# Interface chemistry of a minibinder against an SDR family oxidoreductase

An arginine flanked by valines marks the β-strand at the centre of this site. The target is an SDR family oxidoreductase from the Terrabacteria group, possibly a single domain of it, and the binder is a 92-residue miniprotein. All structures and effects on binding described here come from computation, with no experiment behind them.

Target sequence: MRRQWACELGPHGVRVVTLRTGGIPESMPDVTETAPFRQQMTDATLLGRPATLADVGRVAAFVVSDHARTLTSTQVNISCGALVD

Starting binder sequence: HHHHHHLLSSGRGILPLDLDEDEEEVEKKLKHFTNKSLVKVFYEIAKDKLKEFKENPNKPKAKNPVIIQIIPDDDDDDDGGGEYEIILFVKN

The predicted pose of the binder on its target:
Amino acid sequence: MRRQWACELGPHGVRVVTLRTGGIPESMPDVTETAPFRQQMTDATLLGRPATLADVGRVAAFVVSDHARTLTSTQVNISCGALVD
Amino acid sequence: HHHHHHLLSSGRGILPLDLDEDEEEVEKKLKHFTNKSLVKVFYEIAKDKLKEFKENPNKPKAKNPVIIQIIPDDDDDDDGGGEYEIILFVKN
């Protein structure tokens, strides 16, 4: 799907880039019931901390900028190492 | 080639990343997302960072609308998400 979109849209000047966030504990309800899951997301990272919503926003802004104009048909793993690819 | 499958119709919305978008139109588009509070946060942060890029003469500028689609992990619908794939369609 993603490669097919990039192939069809590329001639029209449209890039297709996916951000894979991994776990974002900040996006979950901050209550006792989710605490084990939020900790598990943190523990899965190689950098010792998960991505925040601000981290995602910063990468998204870079990806849509012309400094990233060569990026298409690809996934950018921003999970702090929680996702292995 | 076959037509792209309509992932945009799978209960996920489309929210252009456009600095001039009317707040009422943004709220309308947010209704199509399962996790609209989260999508709004991503959207606002991305807008703020994009504005910073445009105001800094040493940084690249992005002018065109960007479509954002957010897909939760397919196999974990009981946990309410927490992991995302964010698909950016960027017109240069």

Initially, the binder's third strand pairs with the target strand around Arg15 to Leu19, while its third helix lies against the target helix running from Leu53 to Val64. Each round makes replacements in the binder's parent sequence, the best design so far, and is judged against that parent.

## Round 1

Swapping in Leu38 to Phe and Ile87 to Ala is predicted to leave a weaker binder. In the parent, Leu38 only grazes target Ser27 and Leu53, while Ile87 rests on target Trp5. The variant has no reliable modelled pose. Alanine may cover the tryptophan poorly, or phenylalanine may crowd the helix.

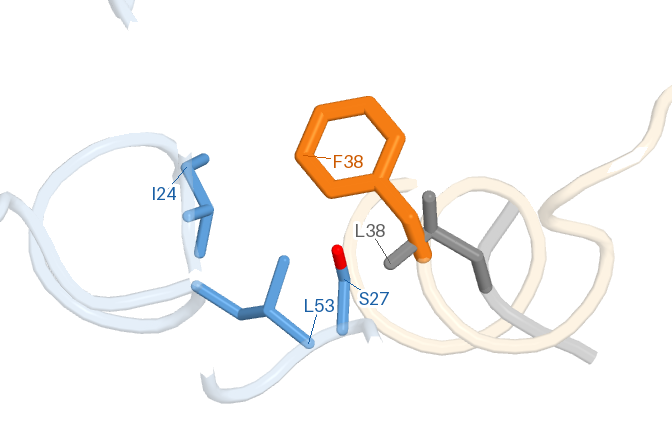
Leu38 to Phe near target Ile24, Ser27 and Leu53, with the old side chain gray, the new one orange and target residues blue. The close-ups each come from a single predicted structure, whose polar contacts are dashed; the discussion ignores those that don't recur across predictions.

## Round 2

What Glu85 to Tyr and Ile86 to Leu do is reduce predicted binding. Glu85 forms a salt bridge with target Arg2 and touches Thr18, while Ile86 pairs with the backbone of target Leu19 and contacts Thr21. The variant cannot be placed with confidence. Tyrosine gives up the negative charge, and leucine lacks the β-branching that favors strands, so either could contribute.

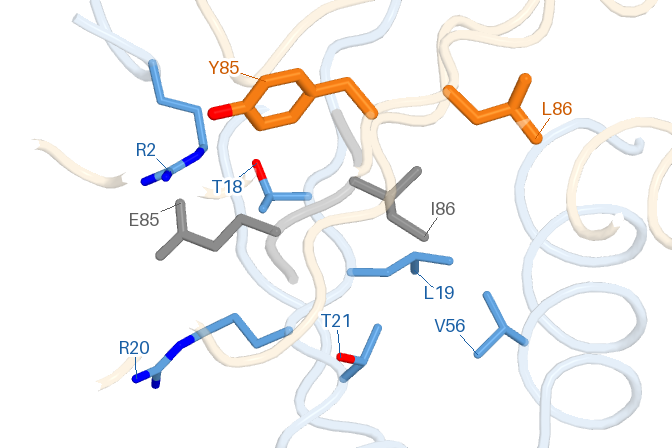
Glu85 to Tyr and Ile86 to Leu, laid onto the parent pose, with target Arg2, Thr18, Leu19 and Thr21.

## Round 3

The form carrying Leu7 to Ile, Glu85 to Arg and Ile86 to Asn is expected to grip the target less tightly. Leu7 has no persistent target contact, and the variant yields no dependable pose. Plausibly, arginine is repelled by target Arg2, or polar asparagine suits the strand poorly.

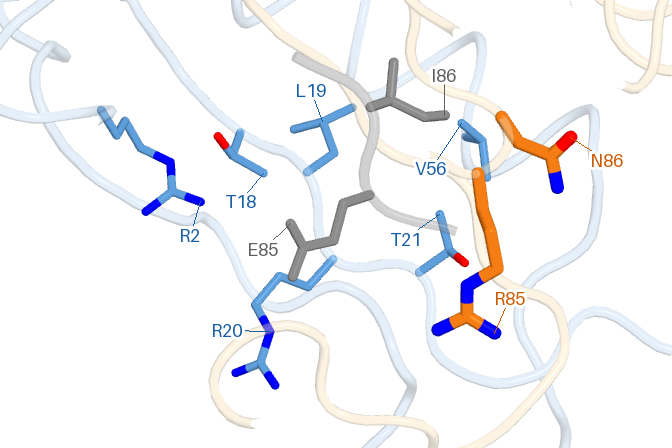
Glu85 to Arg and Ile86 to Asn, overlaid on the parent pose, near target Arg2, Thr18, Leu19 and Thr21.

## Round 4

With Phe89 to Leu, the modelled association seems to hold. Phenylalanine lies against target Trp5, Leu9 and Val16; leucine keeps Leu9 and Val16 but exchanges Trp5 for Val14. This patch apparently does not require an aromatic ring. Without a clear gain, the parent is retained.

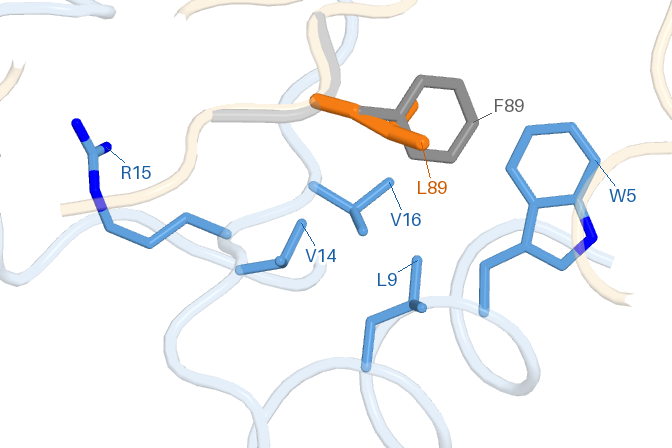
Phe89 to Leu among target Trp5, Leu9, Val14 and Val16.

## Round 5

Swapping in Leu38 to Ala should, by prediction, leave an equally good binder. Both side chains merely brush target Ser27 and Leu53, suggesting that the leucine adds little to the interface. Binder Phe42 loses touch with target Ile24 at no evident cost. The parent stays.

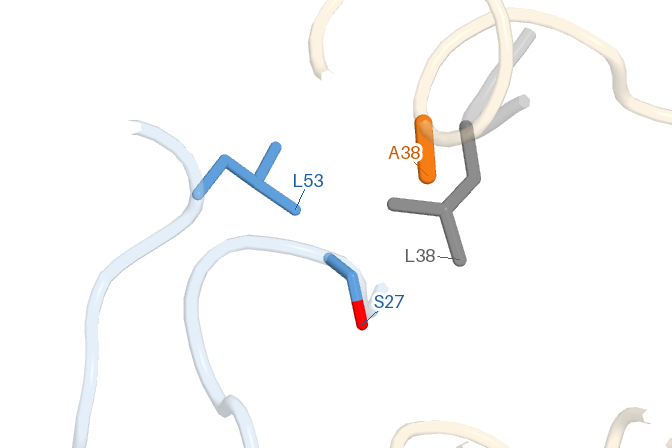
Leu38 to Ala beside target Ser27 and Leu53.

## Round 6

Together, Asp48 to Asn and Ala62 to Pro boost computed binding. Asp48 has no lasting target contact, whereas Asn48 settles against target Gly57 and Arg58. Neither residue at binder position 62 engages the target steadily, although proline may stiffen that loop.

The pose also shifts. Binder Phe42 leaves target Ile24, Leu53 and Val56, while binder Glu44 reaches Leu53, Ile45 reaches Ala60, and Ser37 hydrogen-bonds to the backbone of target Ser27. The gain may reflect this reseating of the helix and cannot be assigned to either replacement alone. The variant becomes the parent sequence.

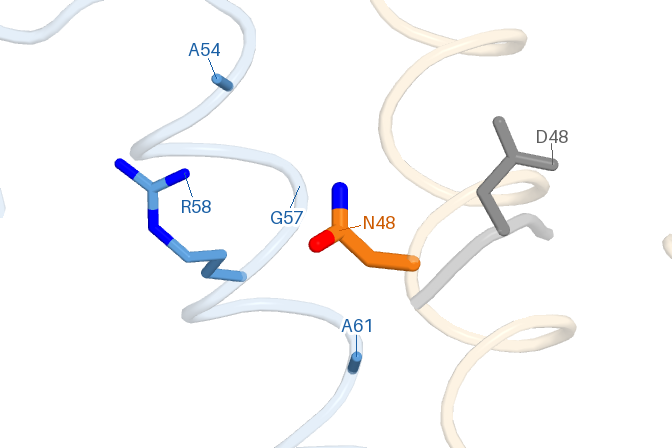
Asp48 to Asn facing target Ala54, Gly57, Arg58 and Ala61.

## Round 7

The form with Val90 to Phe and Asn92 to Met is predicted to grip far less tightly. Val90 pairs with the backbone of target Arg15 and nestles against Arg15 and Val64. Asn92 hydrogen-bonds to the same arginine and to the Val64 backbone. No credible pose emerges for the variant. A rigid ring may not fit at position 90, and methionine cannot reproduce the amide's hydrogen bonds.

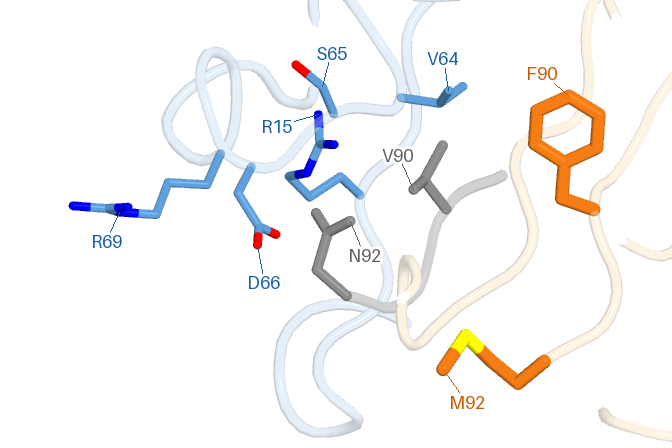
Val90 to Phe and Asn92 to Met, laid onto the parent pose, near target Arg15, Val64 and Asp66.

## Round 8

With Glu44 to Ser, Phe89 to Glu and Val90 to Ser, the computed association seems to deteriorate sharply. The original residues cover target Leu53, the Trp5 patch and Val64, respectively. The variant's placement is uncertain, but putting a charge and a small polar group against largely hydrophobic surfaces is a likely liability.

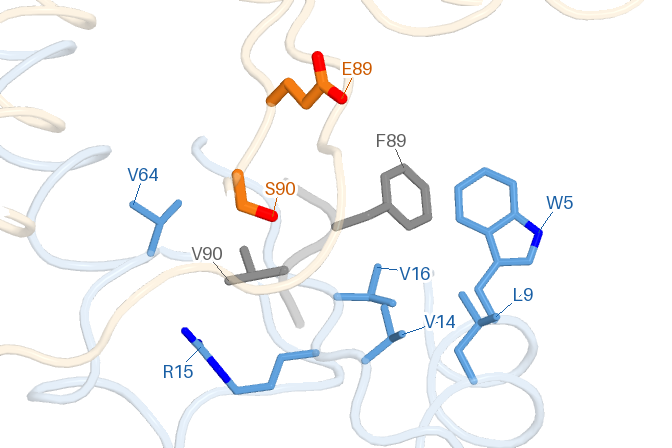
Phe89 to Glu and Val90 to Ser, overlaid on the parent pose, with target Trp5, Leu9, Arg15, Val16 and Val64.

## Round 9

Swapping in Glu44 to Lys and Phe89 to Leu is expected to leave a much weaker binder. Lys44 loses the glutamate's contact with target Leu53, and Leu89 retains only target Val16. The helix also loosens, with binder Ser37, Ile45 and Asn48 giving up their contacts to target Ser27, Ala60 and Gly57, respectively. Leu89 alone is neutral in round 4, which casts suspicion on the lysine, although that comparison involves a different parent.

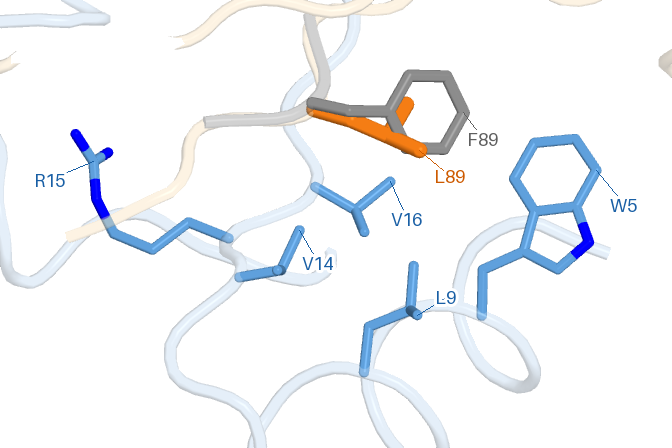
Phe89 to Leu with target Trp5, Leu9, Val14 and Val16.

## Round 10

What Leu88 to Trp and Phe89 to Ile do is greatly reduce predicted binding. Leu88 pairs with the backbone of target Val17 and fits among target Leu19, Ala60, Val63 and Val64, where strand meets helix. The variant finds no convincing pose. Tryptophan is probably too large for this recess, though the isoleucine replacing Phe89 may share responsibility.

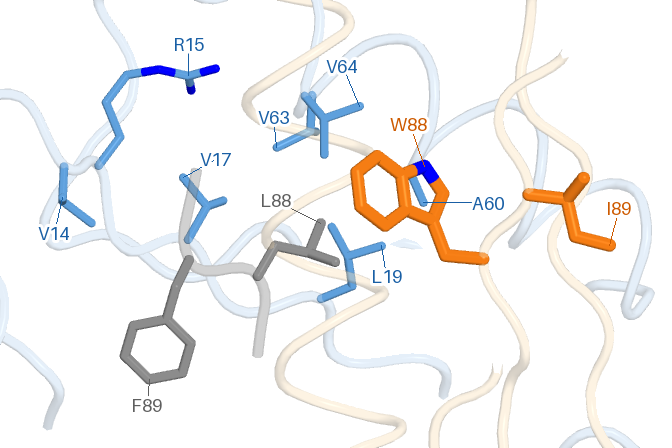
Leu88 to Trp and Phe89 to Ile, laid onto the parent pose, near target Val17, Leu19, Ala60, Val63 and Val64.

## Round 11

The form combining Lys49 to Leu, Val66 to Pro and Lys91 to Gln grips the target more tightly in the model. Lys49 touches target Val64, whereas Leu49 lies over target Ala60 and Ala61, small apolar residues well suited to an aliphatic partner. Pro66 preserves the contact with target Val64. Gln91 keeps the hydrogen bond to the target His12 backbone and the contact with Val14, but leaves Gly13.

Binder Glu52, Phe53 and Lys59 also gain contacts with target Ala61, Val64 and Ser65, respectively. Better packing along the helix is a reasonable but unproven explanation. All three replacements enter the parent sequence.

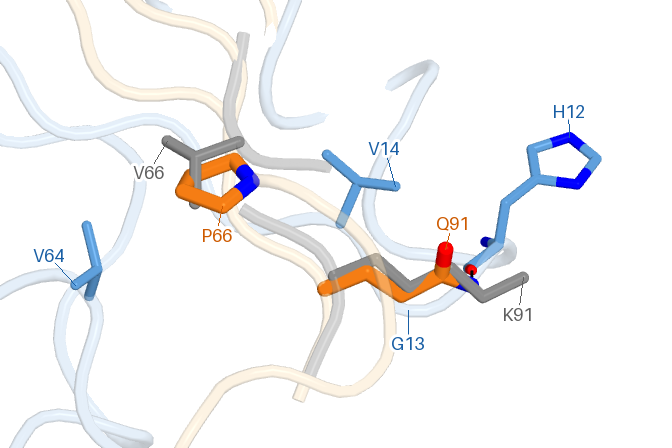
Val66 to Pro and Lys91 to Gln with target His12, Gly13, Val14 and Val64.

## Round 12

With Phe89 to Tyr, the predicted association seems to improve. Tyrosine stays on target Leu9 and Val16 but no longer contacts Trp5, and its hydroxyl makes no identified hydrogen bond to the target. The contacts therefore do not explain the gain. Tyr89 is carried forward.

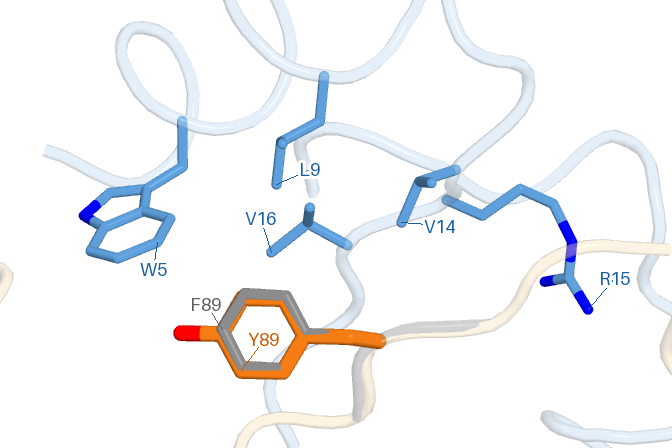
Phe89 to Tyr beside target Trp5, Leu9 and Val16.

## Round 13

Swapping in Glu85 to Phe and Val90 to Thr leaves, by computation, a far weaker binder. In this parent, Glu85 rests on target Thr18 without its earlier salt bridge, and Val90 still meets target Arg15 and Val64. The variant has no trustworthy pose. Threonine resembles valine in shape but would bring a hydroxyl to an apolar contact; the ring at position 85 could equally be responsible.

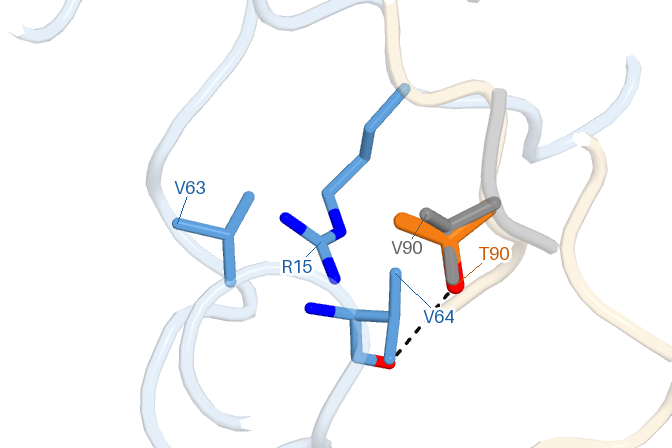
Val90 to Thr near target Arg15, Val63 and Val64.

## Round 14

What Leu7 to Phe and Asn48 to Leu do, basically, is leave predicted binding as it was. Leu7 touches target Trp5 in this parent, and phenylalanine loses that contact. Leu48 extends the asparagine's contact with target Gly57 to Ala54 and Arg58. The changes may offset each other, or both may matter little. Neither is kept.

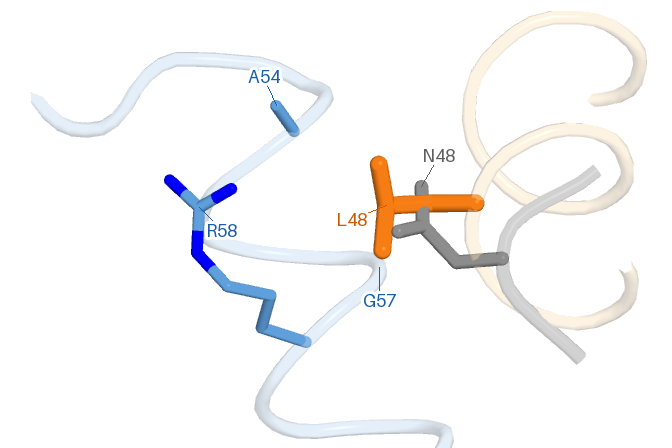
Asn48 to Leu against target Ala54, Gly57 and Arg58.

## Round 15

The form with Ser37 to Gln and Tyr89 to Ala is expected to grip about as tightly as the parent. Gln37 maintains the hydrogen bond to the target Ser27 backbone. Ala89 gives up target Leu9 and Val16 and only skims Val14 and Arg15. Meanwhile, binder Phe53 and Lys59 reach target Ser65, and Pro60 gains a backbone hydrogen bond with target Asp66, perhaps compensating. A large side chain at position 89 thus appears dispensable here. The parent is unchanged.

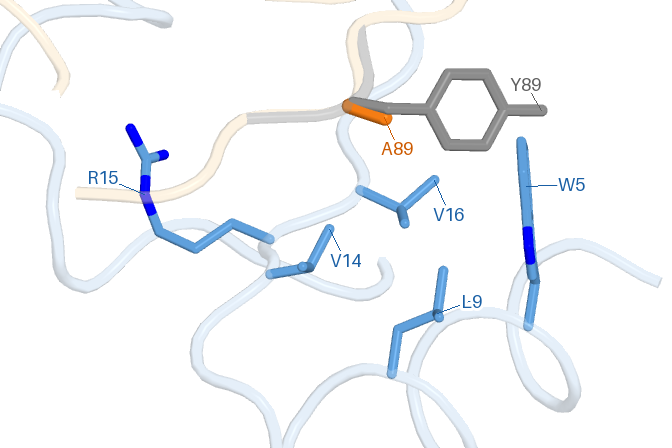
Tyr89 to Ala with target Leu9, Val14, Arg15 and Val16.

## Round 16

With Leu7 to Tyr and Val90 to Met, the computed association appears to hold. Tyr7 loses target Trp5, while Met90 reproduces valine's backbone pairing with target Arg15 and its packing against Arg15 and Val64. Position 90 can evidently accept a longer apolar side chain, perhaps because methionine is flexible. Neither replacement is adopted.

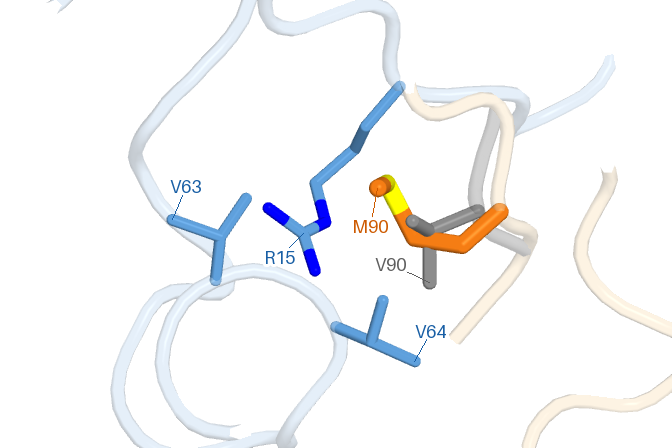
Val90 to Met beside target Arg15, Val63 and Val64.

## Round 17

Swapping in Glu83 to Asp and Leu88 to Ile is predicted to leave a comparable binder. Asp83 stays against target Gly22 and adds a hydrogen bond to its backbone, without a net benefit. Ile88 preserves the pairing with target Val17 and the contacts with Leu19, Ala60 and Val63, consistent with a recess that accepts aliphatic residues of this size. The parent stands.

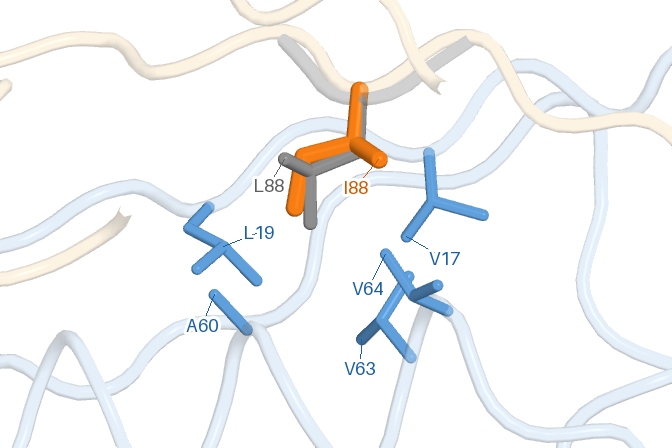
Leu88 to Ile among target Val17, Leu19, Ala60 and Val63.

## Round 18

The effect of Lys59 to Leu and Gly80 to Glu is to boost modelled binding. Lys59 makes only glancing contact with target Ser65 and His67, whereas Leu59 sits against target Ala61 and Ser65. Position 80 has no steady target contact before or after.

Binder Phe53 gains target Ser65, Ile86 gains target Leu19, and Pro60 forms a backbone hydrogen bond with target Asp66. Conversely, binder Gln91 and Asn92 lose their hydrogen bonds to the target. Closer packing at the end of the target helix may outweigh those losses, although the leucine is not tested alone. Both replacements are carried forward.

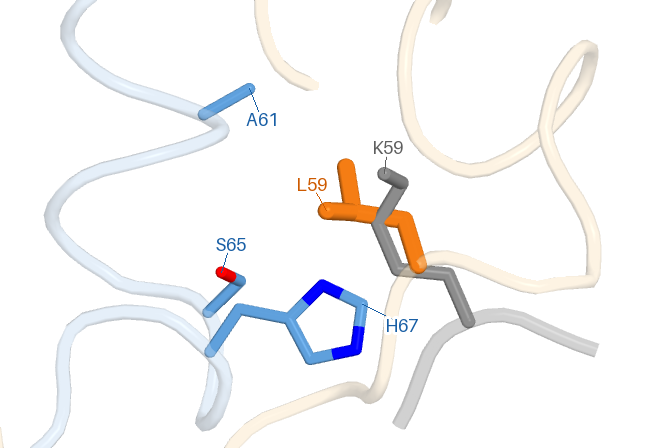
Lys59 to Leu, with the old binder laid onto the new pose, near target Ala61, Ser65 and His67.

## Round 19

The form bearing Pro62 to Ser and Ile86 to Val grips about as tightly in the prediction. Both proline and serine lie at the fringe of target Val64. Val86 loses isoleucine's packing against target Leu19 and Thr21 but keeps the backbone pairing with Leu19, suggesting that pairing matters more here than side-chain reach. The parent is retained.

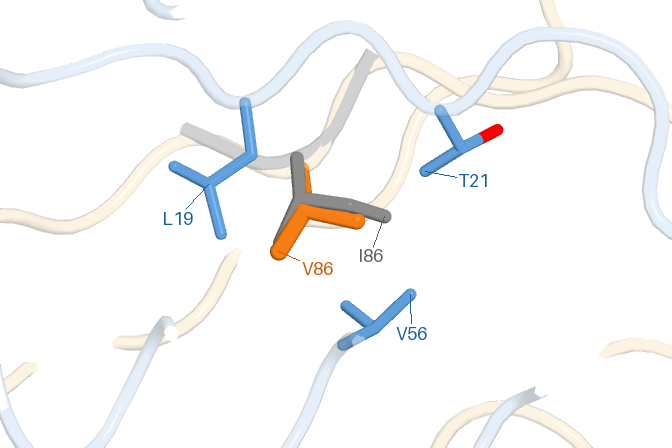
Ile86 to Val beside target Leu19, Thr21 and Val56.

## The final design and the demands of the site

The best design is the one from round 18. It carries Asp48 to Asn, Lys49 to Leu, Lys59 to Leu, Ala62 to Pro, Val66 to Pro, Gly80 to Glu, Phe89 to Tyr and Lys91 to Gln. Its interface is modelled with confidence, and its predicted binding is far better than that of the starting design.

Final binder sequence: HHHHHHLLSSGRGILPLDLDEDEEEVEKKLKHFTNKSLVKVFYEIAKNLLKEFKENPNLPKPKNPPIIQIIPDDDDDDDEGGEYEIILYVQN

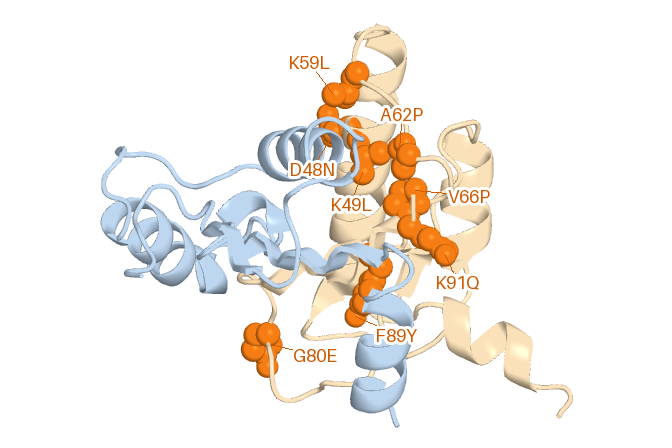
The final complex, with the target pale blue, the binder pale orange and side chains that differ from the start as orange spheres.

The predictions favor a binder that extends the target's β-sheet. Binder Gly82, Tyr84, Ile86, Leu88 and Val90 make backbone hydrogen bonds with target Ile24, Thr21, Leu19, Val17 and Arg15, respectively. Position 86 suits isoleucine or valine, position 88 leucine or isoleucine, and position 90 valine or methionine. Position 89 is more permissive, with tyrosine preferred to phenylalanine for reasons the contacts do not reveal.

The predictions also favor apolar coverage of the neighbouring target helix. Binder Leu49, Phe53, Leu59 and Pro66 together cover target Ala60, Ala61, Val64 and Ser65, while a neutral residue at binder position 48 fits against target Gly57.

Best avoided are large rings at binder positions 88 and 90, polar residues at 86 and 90, a negative charge at 89, and the tested departures from glutamate at 44 and 85. Each of these appears only alongside other replacements, so the predictions count against the combinations more firmly than against any single residue.